Redesigning a minibinder for streptogramin A acetyltransferase

The target is streptogramin A acetyltransferase from Enterococcus faecium.

Target sequence: MGPNPMKMYPIEGNKSVQFIKPILEKLENVEVGEYSYYDSKNGETFDKQILYHYPILNDKLKIGKFCSIGPGVTIIMNGANHRMDGSTYPFNLFGNGWEKHMPKLDQLPIKGDTIIGNDVWIGKDVVIMPGVKIGDGAIVAANSVVVKDIAPYMLAGGNPANEIKQRFDQDTINQLLDIKWWNWPIDIINENIDKILDNSIIREVIWKK

Starting binder sequence: MQTAEEIIEEYEHSVFMQKYIYRAMLNQVEHSGLSEEDKKKEKQEKKERLEDALKFTLKYDIQELEEYAERVANQ

Backbone model:
Amino acid sequence: MGPNPMKMYPIEGNKSVQFIKPILEKLENVEVGEYSYYDSKNGETFDKQILYHYPILNDKLKIGKFCSIGPGVTIIMNGANHRMDGSTYPFNLFGNGWEKHMPKLDQLPIKGDTIIGNDVWIGKDVVIMPGVKIGDGAIVAANSVVVKDIAPYMLAGGNPANEIKQRFDQDTINQLLDIKWWNWPIDIINENIDKILDNSIIREVIWKK
Amino acid sequence: MQTAEEIIEEYEHSVFMQKYIYRAMLNQVEHSGLSEEDKKKEKQEKKERLEDALKFTLKYDIQELEEYAERVANQ
């Protein structure tokens, strides 16, 4: 049966672990899959970890299903960039005759949408920079700063984060990406959790749409 | 949990940042190659976009304030 994915606090007596779909689905330009959770540092809800995400820019944040998001992870969207074609100092902000130096929108680095796939594990205190794509099944090591895309089923880490190694051989990765067990009906997932956990789902056909 | 003051401060900061972006959009339109008629049309579209964005932001923060008030009432 499994927990209700729309229950914000699925663990009785625990207010640190939260399913994030019920928290984030009310936000503009945010999509989140069921069963993705955040383990908070101090009871903060995950919407407070999404920084500079302003509706006027229309940049989208997408987080897939079954993600594990460690304490203190932050996602930085496009809303606070400085022009970088010369000085980064925002003279116009301080007025007093400098307000006429307002930048044009195309002088601000806008990196586009941020997409986190399914079955992703993001370690404690990871910072995700604007516009990156993190593939299904990736692991991002604690304290990393993700500045560029991470391929599916890669282990990545560092500041700046780099891909370290594939979690599995390429044939296994290709099969997992074809199977996409996170999209199975929940009853099928419930019956096959042990096979999901040990990758034996690649050795038989369990479910087909 | 956030206080009402913290929620209001976050709303005001969001308004400030979104107005900043709006002004950058207007500056882009002003320095475009568009006709003066088309510039006026584009500036009106950006104004409507700002209004919609601020209305959505306000709706979200009102919901948070309602939840805060309920928590305080149950203490």
């Amino acid at each position: 049966m499994g927990p209700n994915p729309m229950k914000m606090y699925p663990i009785e007596g625990n207010k640190s672990v939260q399913f994030i779909k019920p928290i984030l689905e009310k936000l503009e330009n945010v999509e989140v899959g069921e069963y993705s959770y955040y383990d908070s540092k101090n009871g903060e809800t995950f919407d407070k970890q999404i920084l500079y995400h302003y509706p006027i820019l229309n940049d989208k944040l997408k987080i897939g299903k079954f993600c594990s998001i460690g304490p203190g992870v932050t996602i930085i969207m496009n809303g606070a960039n400085h022009r970088m074609d010369g000085s980064t100092y925002p003279f116009n902000l301080f007025g007093n005759g400098w307000e006429k130096h307002m930048p044009k929108l195309d002088q601000l680095p806008i990196k586009g949408d941020t997409i986190i796939g399914n079955d992703v594990w993001i370690g404690k205190d990871v910072v995700i920079m604007p516009g990156v794509k993190i593939g299904d099944g990736a692991i991002v090591a604690a304290n990393s700063v993700v500045v560029k895309d991470i391929a599916p089923y890669m282990l990545a880490g560092g500041n700046p984060a780099n891909e370290i190694k594939q979690r599995f051989d390429q044939d296994t990765i290709n099969q997992l990406l074809d199977i996409k067990w996170w999209n199975w009906p929940i009853d099928i997932i419930n019956e096959n959790i042990d096979k999901i956990l040990d990758n034996s789902i690649i050795r038989e056909v369990i479910w087909k749409k | 949990m956030q206080t009402a003051e913290e929620i209001i401060e976050e709303y005001e900061h969001s308004v400030f940042m979104q107005k900043y972006i709006y002004r950058a959009m207007l500056n882009q339109v002003e320095h475009s190659g568009l006709s003066e008629e088309d510039k006026k049309k584009e500036k009106q579209e950006k104004k409507e976009r700002l209004e919609d964005a601020l209305k959505f932001t306000l709706k979200y923060d009102i919901q948070e304030l309602e939840e805060y008030a309920e928590r305080v009432a149950n203490q």

All structures and binding outcomes here are computed predictions, not experimental measurements.

Does changing the binder's I to F at position 21 and Q to W at position 63 leave binding better or worse? Worse, by prediction. On helix 1, F21 gives up the target's I56, keeps L57 and reaches Y54, G79 and L108. On helix 2, W63 rests against target K26. Losing I56 may matter, but either replacement could be responsible. The starting binder remains the parent sequence, the one each design builds on.

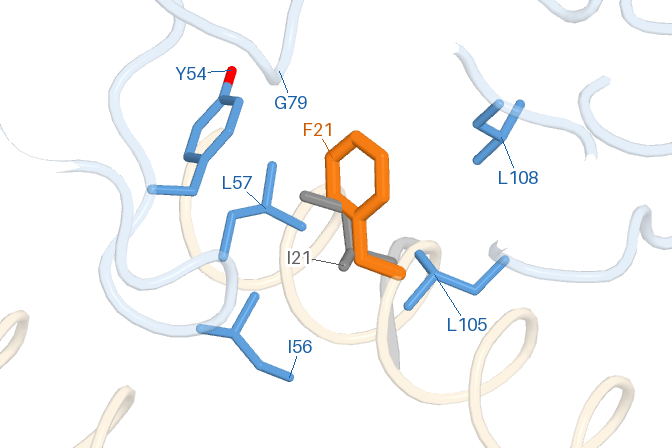
I to F at position 21, old side chain gray and new orange, with target residues including I56 and L57 in blue. Dashes in these pictures mark polar contacts in a single prediction; the discussion ignores those that don't recur across predictions.

What is the predicted consequence of M to F at position 25 with Y to R at position 60? Improvement. F25 touches target I56 and L105, as methionine does. On helix 2, R60 turns a hydrogen bond with target D47 into a salt bridge, which may outweigh sitting near the target's positive K26. Both replacements enter the parent sequence.

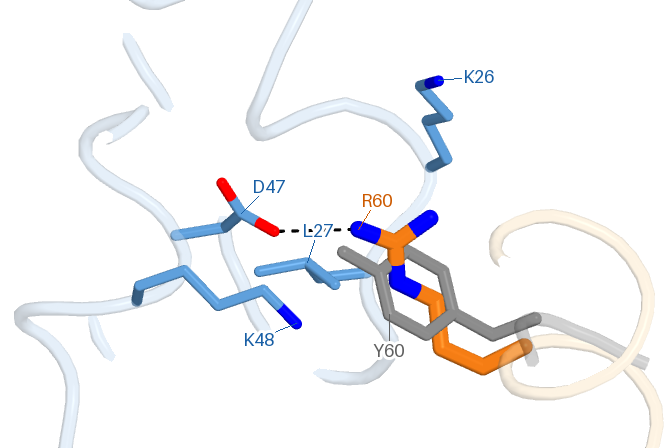
Y to R at position 60, with target K26, L27, D47 and K48.

How do A to Q at position 24, F to M at position 25 and E to L at position 64 alter the interaction? It is predicted to diminish. Q24 puts a polar side chain against the target's nonpolar P103 and L105 and loses a backbone hydrogen bond to L105. L64 forfeits the salt bridge to target K48, while M25 keeps the same neighbours. The parent sequence stands.

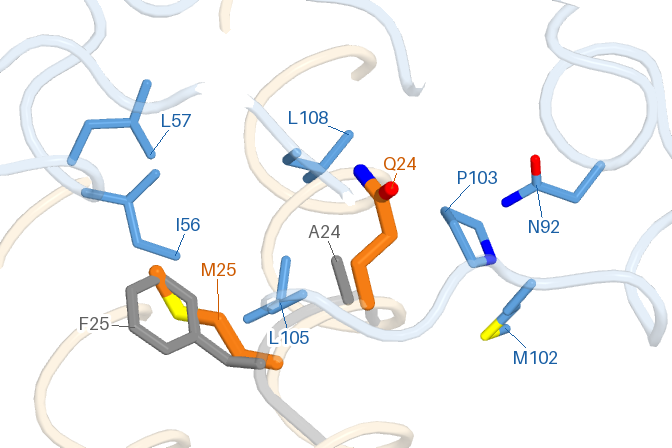
A to Q at position 24 and F to M at position 25, with target I56, P103 and L105.

Could Q to M at position 18 and N to S at position 27 weaken the interaction? Yes, weaker binding is expected. M18 still touches target Y54 and I56 but loses the hydrogen bond to I56's backbone. N27 bonds to the target backbone at M102 and P103, whereas the shorter S27 keeps only the M102 bond. Neither replacement is kept.

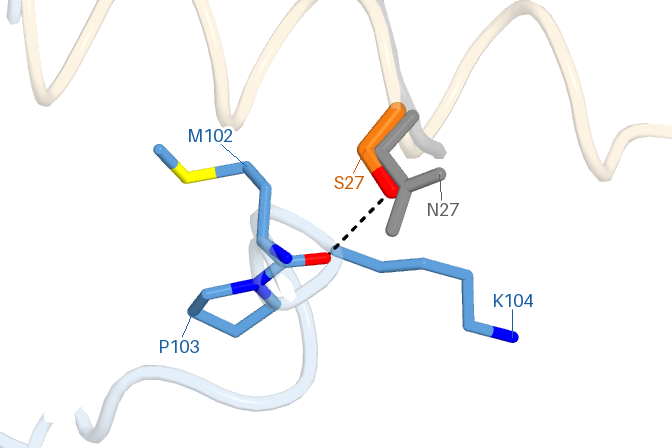
N to S at position 27, with target M102, P103 and K104.

Do F to K at position 56 and Q to R at position 63 improve binding? Yes, in the model. Binder F56 lies against target L27 and E28; K56 instead meets P55 and forms a salt bridge with E28, plausibly a better match for an acidic neighbour. R63 settles against target K26, which Q63 only grazes. Both carry forward.

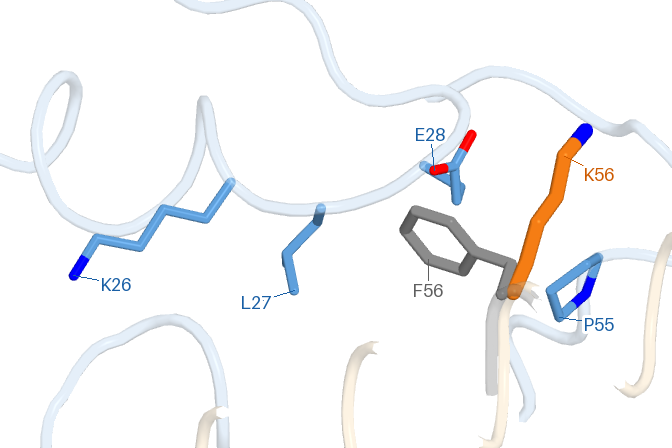
F to K at position 56, with target L27, E28 and P55.

Is binding better or worse with R to I at position 23 and A to Y at position 53? Far worse, by prediction. In the parent sequence, R23 touches target M102, and A53 nestles against target P55 and I56. Tyrosine may be too bulky there, but this design cannot be placed reliably on the target, so its contacts offer no explanation. It is discarded.

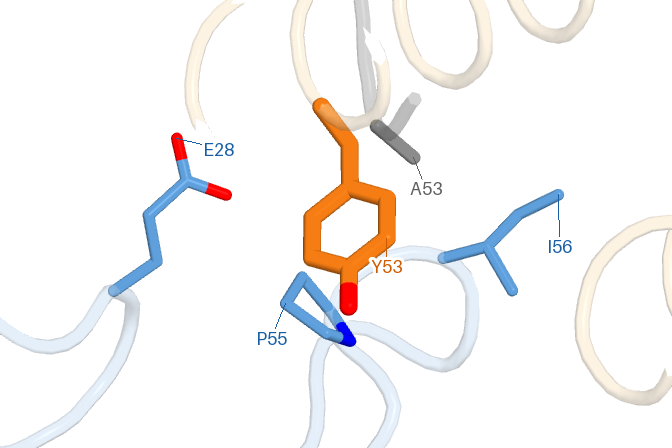
A to Y at position 53, with target E28, P55 and I56.

Which word describes predicted binding after F to M at position 25, R to Y at position 60 and E to D at position 64? Decline. M25 keeps its partners, and D64 still pairs with target K48. Y60 trades the salt bridge with target D47 for a hydrogen bond, a plausible cost, and binder E67 loses its bridge to target K26. The parent sequence stays.

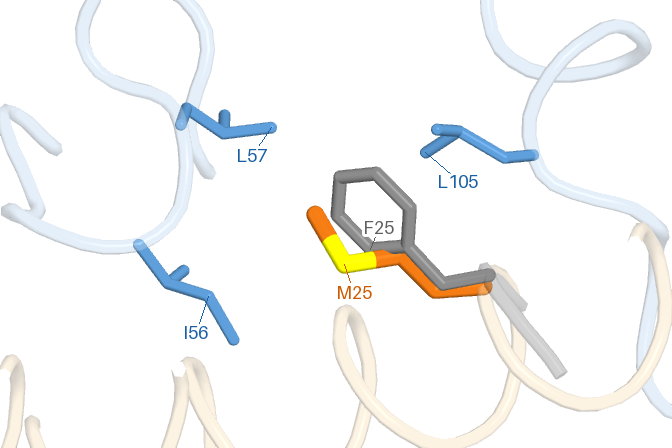
F to M at position 25, with target I56, L57 and L105.

How do A to M at position 24, F to M at position 25 and E to K at position 66 alter the interaction? The modelled interaction is slightly enhanced. M24 keeps the backbone hydrogen bond to target L105 and adds nonpolar contact with M102, P103, L105 and L108. That seems the likeliest source of the gain, since M25 keeps the same partners and position 66 makes no lasting contact. All three join the parent sequence.

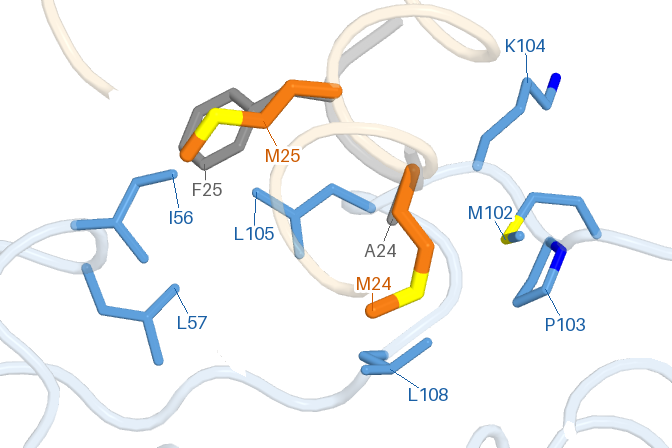
A to M at position 24 and F to M at position 25, with target I56, M102, P103, L105 and L108.

Could A to I at position 53 and K to H at position 56 weaken the interaction? Yes, the predicted loss is large. I53 still meets target P55 and I56, though its branched side chain may crowd them. H56 loses lysine's contact with target P55 and only brushes K26 and E28. Both replacements are dropped.

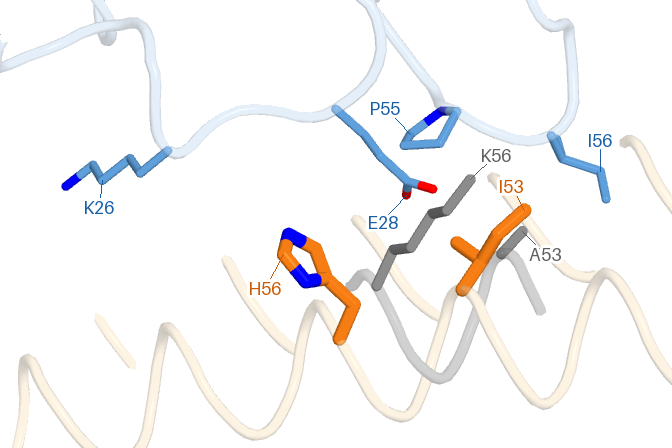
A to I at position 53 and K to H at position 56, with target E28, P55 and I56.

Do Y to N at position 20 and K to R at position 56 improve binding? No, the prediction is roughly neutral. The smaller N20 preserves the hydrogen bond to target N92 and contact with L93 and M102. R56 stays against target E28 and adds hydrogen bonds to N58 and the P55 backbone, without evident net benefit. The parent sequence is unchanged.

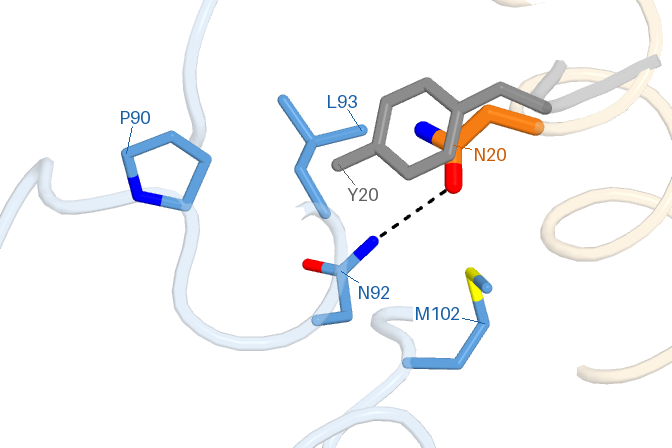
Y to N at position 20, with target N92, L93 and M102.

Do Q to E at position 28 and R to Y at position 60 leave binding better or worse? Worse, as modelled. Binder E28 loses glutamine's hydrogen bonds to the target backbone at L105 and D106, and brings negative charge beside the acidic D106. Y60 again gives up the salt bridge to target D47. Either could hurt, and neither is kept.

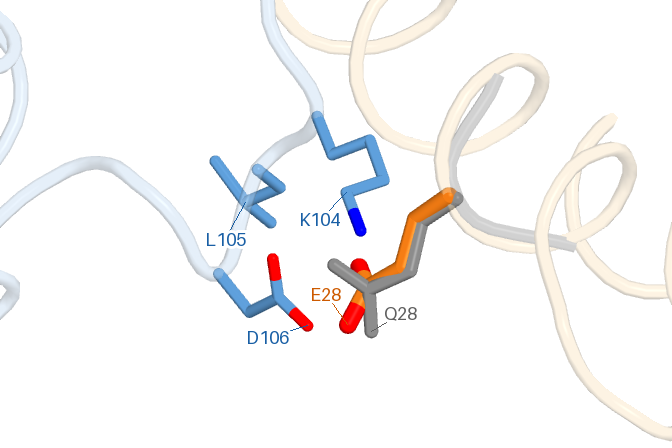
Q to E at position 28, with target K104, L105 and D106.

What change in binding is predicted for F to Y at position 16 with Q to N at position 18? Negligible. Y16 leans on target L93 as phenylalanine does. N18 loses target Y54, but its amide still bonds to the I56 backbone, perhaps the more important contact. The parent sequence is retained.

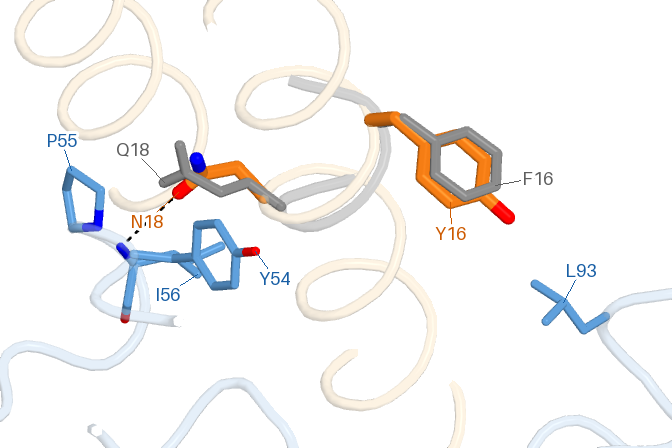
Q to N at position 18 and F to Y at position 16, with target Y54, I56 and L93.

How do S to L at position 14, R to L at position 23 and Q to H at position 28 alter the interaction? It is predicted to diminish sharply. L14 and L23 keep their respective target partners, Y54 and M102. H28 hydrogen bonds to target D106 but loses the backbone bonds to L105 and D106. That may contribute, though no replacement is tested alone. The design is set aside.

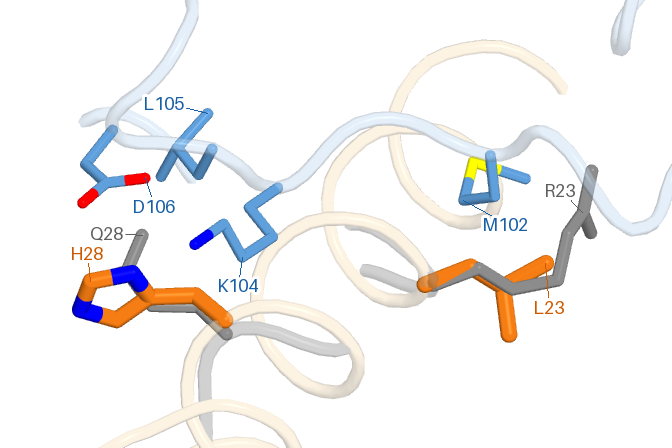
Q to H at position 28 and R to L at position 23, with target M102, L105 and D106.

Could Q to L at position 18, Q to D at position 28 and T to Y at position 57 weaken the interaction? Yes, much weaker binding is expected. L18 cannot hydrogen bond to the backbone of target I56. D28 keeps its bonds to the target backbone but places a like charge near D106. Y57 gains a bond to the backbone of target H53, apparently too little to compensate. None carries forward.

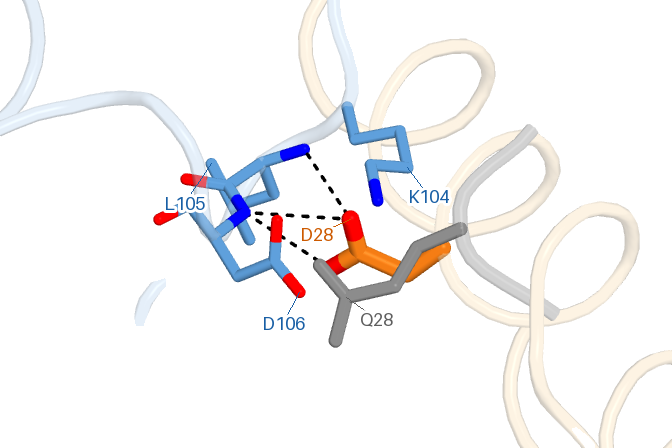
Q to D at position 28, with target K104, L105 and D106.

The best design differs from the start by M24, K56, R60, R63 and K66. It is predicted to bind far better, with a confidently modelled interface.

Final binder sequence: MQTAEEIIEEYEHSVFMQKYIYRMMLNQVEHSGLSEEDKKKEKQEKKERLEDALKKTLKRDIRELKEYAERVANQ

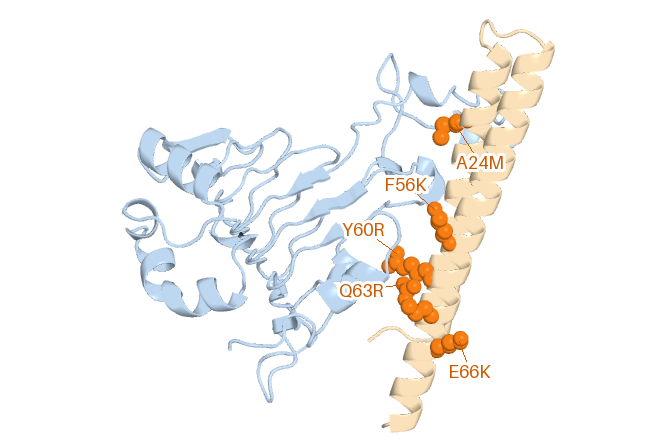
The final complex, target pale blue and binder pale orange, with side chains that differ from the start as orange spheres.

On the binder's helix 1, the predictions favor nonpolar I21, M24 and M or F at position 25, facing target I56, L57 and the patch around L105. They also favor amides that bond to the target backbone: Q or N at position 18, N27 and Q28. On helix 2, they favor a small A53, positive K56 and R60 near target E28 and D47, R63 against target K26, and an acidic position 64 facing target K48.

The predictions disfavor bulk at binder position 53, acids or histidine at 28, nonpolar side chains at 18, phenylalanine at 21 and tyrosine at 60. Because every design combines replacements, each preference remains an inference.